Mutating an antibody Fv against a bacterial DJ-1/PfpI family protein

The target, a bacterial DJ-1/PfpI family protein: MKKTAVLIYESYCNFEISVALEGLALKNKEIVVFAKRKDLFKSEEGLTVSPDKSIDEIIIDEYDSLLLPGATDIRSAIEDKDILNFIKNLKIK

The starting Fv, numbered sequentially along each chain: VH: QVQLVESGGGVVQPGRSLRLSCAASGFTFSDYFMHWVRQAPGKGLEWVAIILADVDVSYYADSVKGRFTISRDNSKNTLHLQMNSLRAEDTAIYYCAREDFDFDLLTNNGEMDVWGQGTTVTVSS VL: QSVLTQPPSVSEAPRQRVTISCSGSSSNIRRYNVNWYQQFPGKAPKLLIYYNDDRPSGVSDRFSGSKSGTSASLAISGLQSEDEAYYYCAALDSSTAADVFGGGTKLTVL

Modelled complex:
């Protein structure tokens, strides 16, 4: 079963993805959390989250979907070429 | 009908400038990323530049960086390529192309789904 | 030198099957999806395959894409004379914000 990638960044909204994360867990879908760097990030709600991998570590064939917090945050994220390229190559859920 | 039509090609001397245009019709132009891709005589395709939708961001191939400027006028549904300091190796057919990518869809139709027919630029003494 | 390597030409008899290879690296094909474009002489390129193996509406199911590791392949079954064209693979590279193209492969139907 291919995995779902989850992209996080500083001040991402955890609420935007929480229901989808629960649905994936109920289906025993493996998730992998990615970020630009392997740093700690603070969610908008104040949670501290560590990614599993940086985006440049992806082996694209292991994944069939992308879970992305909030559409409005995406516009600032795509000003980073590496984030843009990461998002463009996965089917967004 | 979705259509892209390039214009502005011609014969120019090295070191001169030329401005290409691409007229778009049949779709909401402002929603799409737009590209220029060129093809030298008898050669393959070479990506030149991209301009994003919704943000003021453009990227260029290293071979043209600093000499070419991509721009768009969403009110006129036009894409432009300003080419300065032209060189012989810039001789090519120049295509504009639309990128079919939508952040809200679960699928997309690929990187460059609609192409124009091209406009020819010849840089020679 | 193209980042994505394709054979300069391939040929095969009518009604047979041909494959066109595209060899890349960990900075492109391993990380990003592969697209394929068809170009007839004197015409603009046309999107043939996207997301490694998906076909746009109107593209025959005789065309199929696949990828493994750092390589991709375009297969054309039931070859017809109207399949004679140039074929380009394309993918993002870590150094670009848009597809880089392979060098292209000329298909000849014998």
């Amino acid at each position: 079963m291919k995995k779902t990638a989850v992209l996080i960044y500083e001040s991402y909204c955890n609420f935007e993805i929480s229901v989808a994360l629960e649905g994936l867990a109920l289906k025993n879908k493996e998730i992998v959390v990615f970020a630009k760097r392997k740093d700690l990030f603070k969610s908008e709600e104040g949670l501290t989250v560590s990614p599993d991998k940086s985006i440049d570590e992806i082996i694209i064939d292991e994944y069939d979907s992308l879970l992305l917090p909030g559409a409005t945050d995406i516009r600032s994220a795509i000003e980073d070429k590496d984030i843009l390229n990461f998002i463009k190559n996965l089917k967004i859920k | 009908q979705v259509q892209l039509v390039e214009s502005g090609g011609g014969v120019v001397q090295p070191g001169r400038s030329l401005r290409l245009s691409c007229a778009a019709s049949g779709f909401t132009f402002s929603d799409y990323f737009m590209h220029w891709v060129r093809q030298a005589p008898g050669k393959g395709l070479e990506w030149v530049a991209i301009i994003l939708a919704d943000v003021d961001v453009s990227y260029y191939a290293d071979s043209v960086k600093g000499r070419f400027t991509i721009s768009r006028d969403n009110s006129k549904n036009t894409l432009h390529l300003q080419m300065n300091s032209l060189r012989a190796e810039d001789t090519a057919i120049y295509y504009c192309a639309r990128e079919d990518f939508d952040f809200d869809l679960l699928t997309n139709n690929g990187e460059m789904d609609v192409w124009g027919q091209g406009t020819t630029v010849t840089v020679s003494s | 030198q193209s980042v994505l390597t394709q054979p300069p030409s391939v040929s095969e008899a009518p009604r047979q099957r041909v494959t066109i290879s595209c060899s890349g690296s960990s900075s492109n094909i391993r990380r990003y999806n592969v697209n394929w474009y068809q170009q007839f002489p004197g015409k603009a390129p046309k999107l043939l395959i996207y997301y490694n193996d998906d076909r746009p509406s109107g593209v025959s199911d005789r065309f199929s894409g696949s990828k493994s590791g750092t390589s991709a392949s375009l297969a054309i079954s039931g070859l017809q004379s109207e399949d004679e064209a140039y074929y380009y693979c394309a993918a993002l590279d870590s150094s670009t914000a848009a597809d880089v193209f392979g060098g292209g492969t000329k298909l000849t139907v014998l």

All structures and binding outcomes here are computational predictions, and none has been measured.

The starting Fv is the first template, the design each mutant is built on and compared with. In its CDR-H3, VH N108 and E111 both graze the target's K88. What does VH N108Y/E111D do?

Prediction: This mutant is expected to bind far worse, and the template stays. No reliable complex emerges. A ring may crowd K88, or the shorter aspartate may hold its charge too far from the lysine, but the pair cannot separate these explanations.

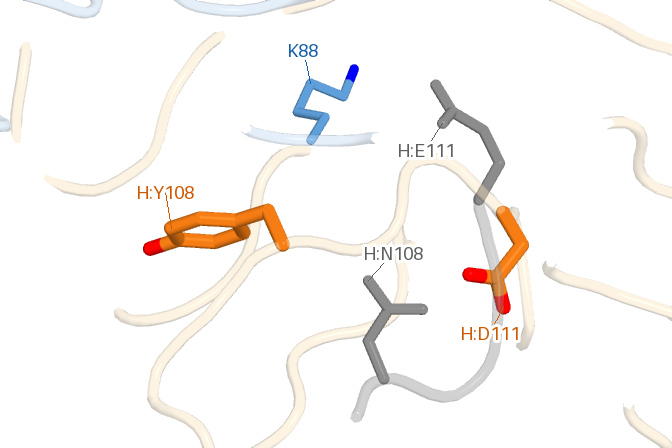
VH N108Y/E111D near target K88, laid onto the template's pose, with old side chains gray, new ones orange and target residues blue. Only one of the repeated predictions is pictured each time, with dashes for its possible hydrogen bonds; the text counts only contacts that most of the models share.

VL Y51, in CDR-L2, hydrogen-bonds to the backbone of the target's K88 and L90 and rests against K91. How does VL Y51W fare?

Prediction: The mutant is predicted to bind better and becomes the template. Tryptophan gives up the hydrogen bonds but lies across target N89, L90 and K91, where a helix runs into a loop. Its broader ring probably covers enough surface to repay the loss.

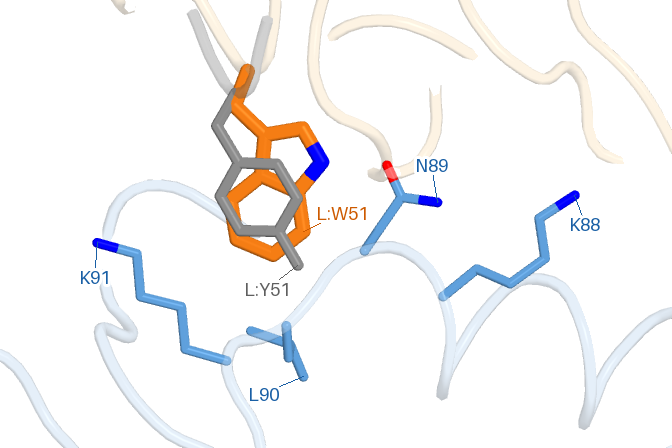
VL Y51W with target K88, N89, L90 and K91.

VL R30, in CDR-L1, leans on target I59 and makes a backbone-to-backbone hydrogen bond with I60. VL S95, in CDR-L3, brushes target K81. What follows from VL R30S/S95A?

Prediction: Modelled binding is far worse, with no dependable pose, so neither mutation is kept. Serine can still make backbone bonds, but it lacks the long arginine stem that covers I59. That may matter, although S95A could share the blame.

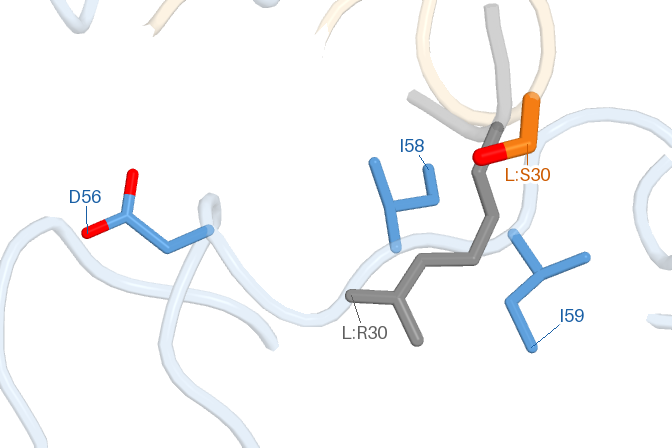
VL R30S with target D56, I58 and I59.

VH F103, in CDR-H3, sits against target I78, while the backbone of VL T96, in CDR-L3, hydrogen-bonds to target N85. What about VH F103P with VL T96L?

Prediction: The pair is predicted to bind far worse and is dropped. Its position on the target is uncertain. Proline restricts the backbone and offers I78 less surface, and leucine might disturb the loop that meets N85. Either could be responsible.

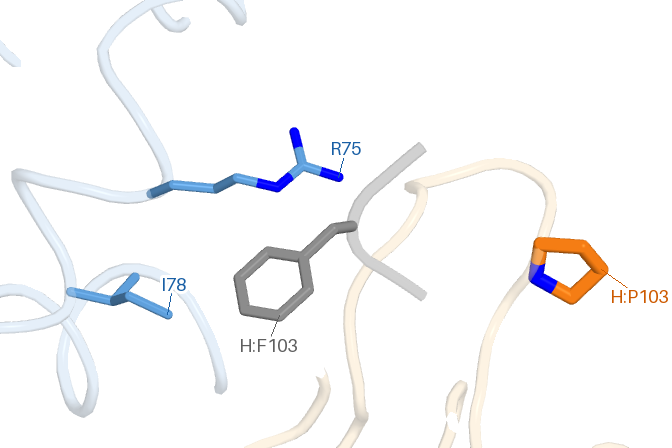
VH F103P, laid onto the template's pose, with target R75 and I78.

VH F33, in CDR-H1, contacts target L84, and VL R30 lies along target I59 and I60. VL N33, in CDR-L1, hydrogen-bonds to target N89 through its own backbone and also bonds to that residue's backbone. How does VH F33Y with VL R30Q/N33Q compare?

Prediction: Far worse binding is expected, no trustworthy complex forms, and the template stands. Each change looks modest, yet one adds a hydroxyl near a leucine, one removes a charge, and one lengthens an amide side chain. Their effects cannot be told apart.

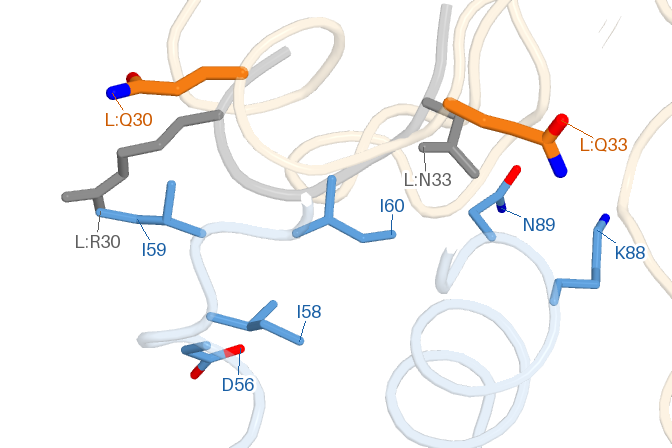
VL R30Q/N33Q with target D56, I58, I59, I60, K88 and N89.

VH L106, in CDR-H3, touches target I92, and VL A97, in CDR-L3, lies against target K81. What happens with VH L106M and VL A97Y?

Prediction: This combination is predicted to bind far worse and is set aside, again without a settled pose. Fitting tyrosine into an alanine's space beside the target helix seems the harsher change, but methionine is not tested alone.

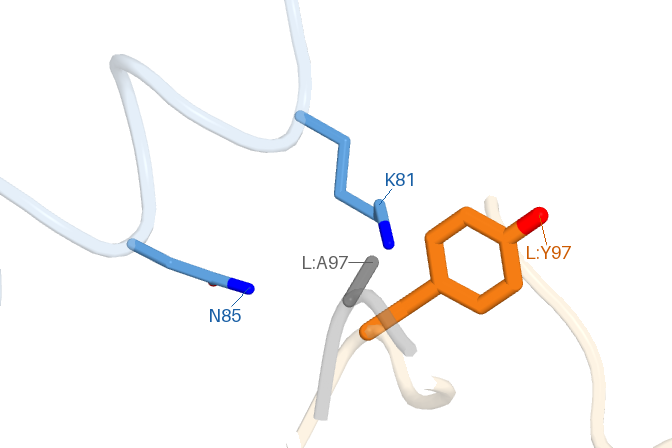
VL A97Y with target K81 and N85.

VL N33 is hydrogen-bonded to target N89. What is the effect of VL N33V by itself?

Prediction: This single mutation makes computed binding far worse and leaves no credible pose. The template keeps asparagine. Valine has no polar group to offer the backbone of N89, so the site probably needs a hydrogen-bonding side chain of suitable shape.

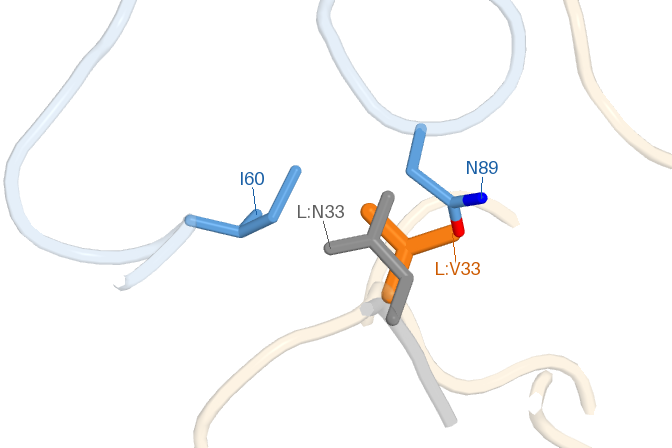
VL N33V with target I60 and N89.

VL S94, in CDR-L3, hydrogen-bonds through its backbone to target K81. How does VL S94D do?

Prediction: It is predicted to bind far worse, so serine stays. The bond to K81 survives, but VL R30 loses its contacts with target I59 and I60. The added charge may shift the neighbouring VL loops, though the local contacts do not explain the result.

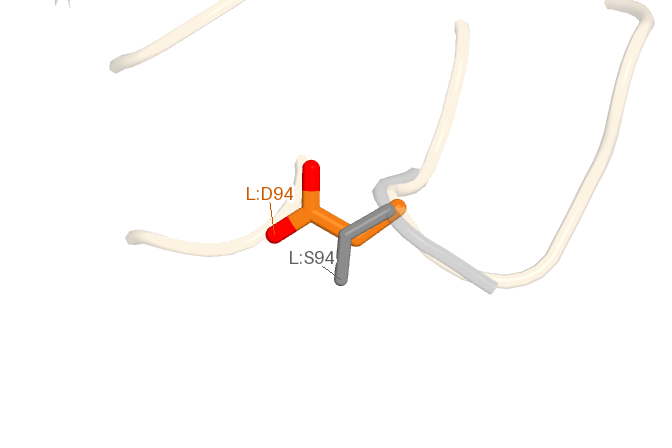
VL S94D, with no target residue close enough to draw.

VL Y32, in CDR-L1, lies against target N85 and N89, next to the hydrogen bonds of VL N33. What comes of VL Y32L/N33T?

Prediction: The mutant is expected to bind far worse and is discarded, with no clear placement on the target. Leucine lacks the flat ring that spans the two asparagines. Threonine is polar but branched like valine, and it may not reach the backbone of N89.

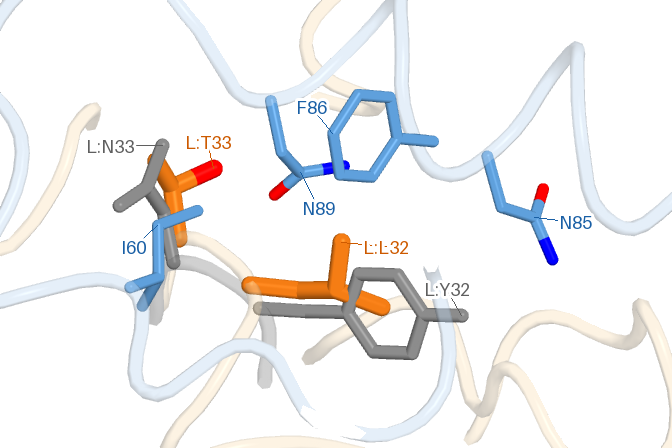
VL Y32L/N33T, laid onto the template's pose, with target I60, N85, F86 and N89.

VH F103 meets target I78, and VL L92, in CDR-L3, meets target N85. What does VH F103L with VL L92I do?

Prediction: Predicted binding is better, and both mutations enter the template. VH L103 touches target R75 as well as I78, and VL I92 stays against N85, although the bond from VL S94 to K81 disappears. Both sites remain hydrophobic, so a finer fit is plausible, but neither mutation can be credited separately.

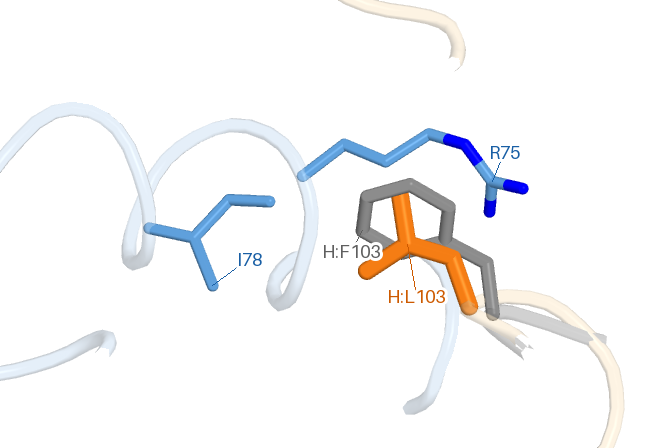
VH F103L with target R75 and I78.

VH D54, in CDR-H2, rests on target R75 and forms a salt bridge with it. VH N108 now hydrogen-bonds to the backbone of target K88, while VH D113, also in CDR-H3, has no lasting target contact. How does VH D54V/N108Y/D113E fare?

Prediction: The mutant is predicted to bind better and takes over as the template. VH V54 still touches R75 without the salt bridge, Y108 only skims K88, and E113 makes no stable contact. VL S94 regains its bond to K81. Valine may suit the arginine's nonpolar stem, but the source of the gain is unresolved. Since N108Y is tolerated here, E111D becomes the likelier culprit in the first mutant, though the templates differ.

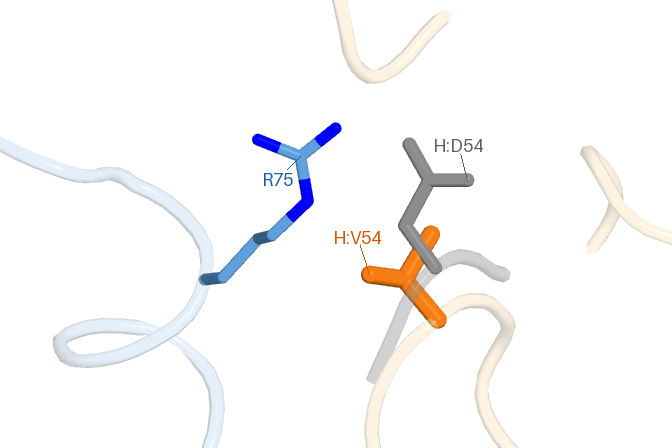
VH D54V with target R75.

In this template, VH L103 contacts target I74 and I78. What happens on restoring phenylalanine with VH L103F?

Prediction: Binding is expected to be about the same, and leucine is retained. The ring touches I74 but not I78. VL R31 gains a bond to the backbone of target D56, while VH F101 loses contact with target K88. Either hydrophobic residue seems to serve, which cautions against crediting the earlier gain to F103L.

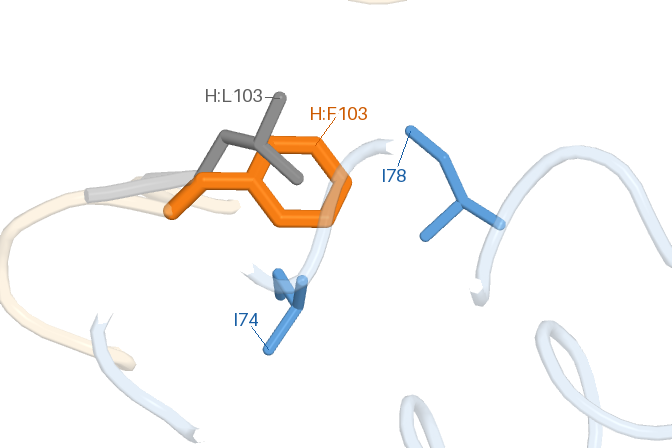
VH L103F with target I74 and I78.

VH V54 touches target R75, VL N33 bonds to target N89, and VL W51 covers target N89, L90 and K91. What about VH V54D with VL N33Y/W51Y?

Prediction: The computed result is far worse binding, and the template is unchanged. The R75 salt bridge returns, and VL N52 gains a bond to target D61. VL Y33 contacts I60 and N89 and keeps its own backbone bond, but loses the bond to N89's backbone. VL Y51 touches only K91, VL R30 loses its bond to I60, and VH V55 leaves I78. The outcome fits a need for asparagine at VL 33, though both reversions may contribute.

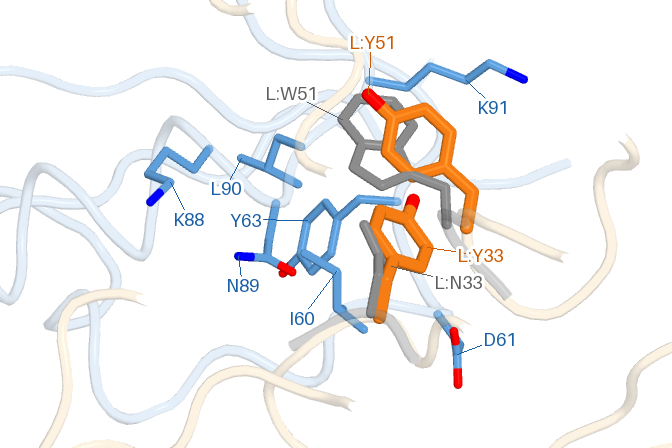
VL N33Y/W51Y with target I60, D61, Y63, K88, N89, L90 and K91.

VL R31, in CDR-L1, contacts target D56 and I58 and forms a salt bridge with D56. VL Y32 spans target N85 and N89, and VL D93, in CDR-L3, grazes N85. How does VL R31K/Y32H/D93L compare?

Prediction: It is predicted to bind far worse and is not kept. VL K31 bonds only to the backbone of D56, H32 makes faint contact with I60 and N89, and L93 remains marginal. VL R30, W51 and S94 also lose contacts, which new ones from VH F101, VH L106 and VL I92 apparently cannot offset. A looser CDR-L1 is a likely explanation.

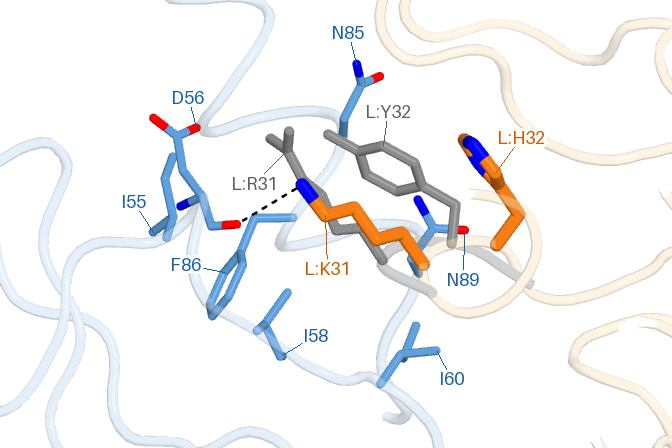
VL R31K/Y32H with target I55, D56, I58, I60, N85, F86 and N89.

VH V55, in CDR-H2, lies against target R75 and I78. VL Y32 covers target N85 and N89, and VL I92 touches N85. What follows from VH V55L with VL Y32L/I92V?

Prediction: Far worse binding is predicted, without a reliable pose, so the template stays. Both smaller VL side chains could leave N85 poorly covered. Every mutant that replaces VL Y32 fares badly, though each carries other mutations too.

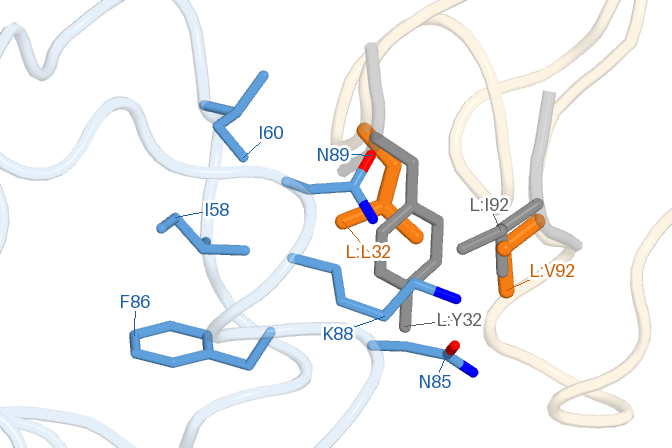
VL Y32L/I92V with target I58, I60, N85, F86, K88 and N89.

VH D102, in CDR-H3, makes no persistent contact with the target. What does VH D102S do?

Prediction: The mutant is expected to bind worse, and aspartate stays. Serine makes no lasting contact either, but the template's salt bridge between VH E111 and target K88 is lost. D102 may help hold CDR-H3 in shape and so act indirectly.

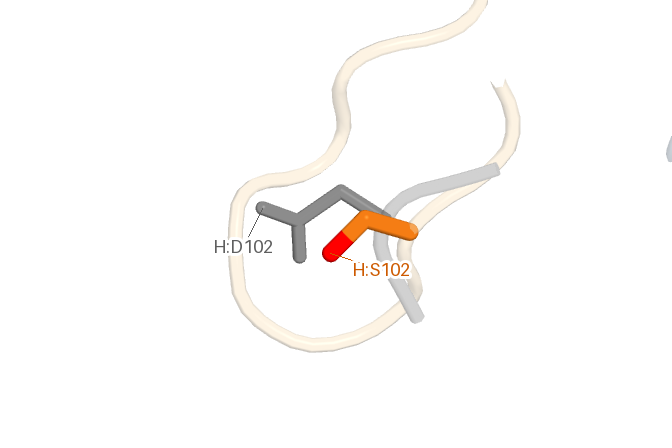
VH D102S, with no target residue close enough to draw.

The best design carries VH D54V/F103L/N108Y/D113E and VL Y51W/L92I. It has a confidently modelled interface and is predicted to bind far better than the starting Fv.

Its sequence: VH: QVQLVESGGGVVQPGRSLRLSCAASGFTFSDYFMHWVRQAPGKGLEWVAIILAVVDVSYYADSVKGRFTISRDNSKNTLHLQMNSLRAEDTAIYYCAREDFDLDLLTYNGEMEVWGQGTTVTVSS VL: QSVLTQPPSVSEAPRQRVTISCSGSSSNIRRYNVNWYQQFPGKAPKLLIYWNDDRPSGVSDRFSGSKSGTSASLAISGLQSEDEAYYYCAAIDSSTAADVFGGGTKLTVL

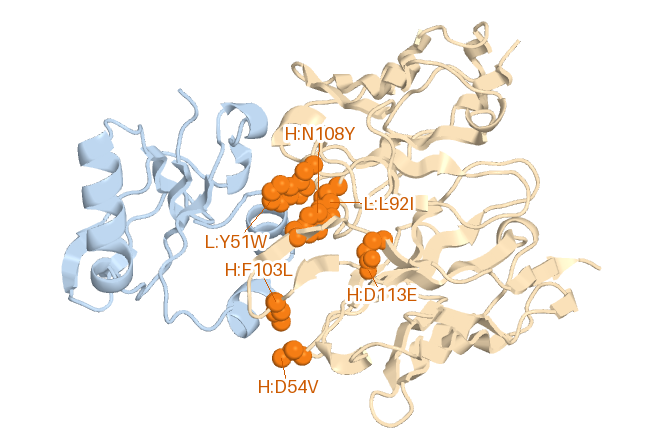
The final complex, with the target pale blue, the Fv pale orange and side chains that differ from the start as orange spheres.

Against this target, the predictions favor hydrophobic cover over its helical I74, I78 and L84 and the stem of R75, supplied by VH F33, L52, V54, V55 and leucine or phenylalanine at 103. A salt bridge to R75 appears dispensable. Target K88 is met by the acids VH E99 and E111, with VH D102 apparently in support, while VH Y59 bonds to the backbone of target E79 and K81.

On the VL side, the predictions favor tryptophan at 51 across target N89 to K91 and asparagine at 33 for the backbone of N89. With less direct evidence, they support keeping VL Y32 over target N85 and N89, and VL R30 and R31 along target D56 to I60. The clearest changes to avoid are VL N33V, VL S94D and VH D102S. Proline at VH 103, a shorter acid at VH 111 and bulk at VL 97 are also suspect, though each is seen only in combination.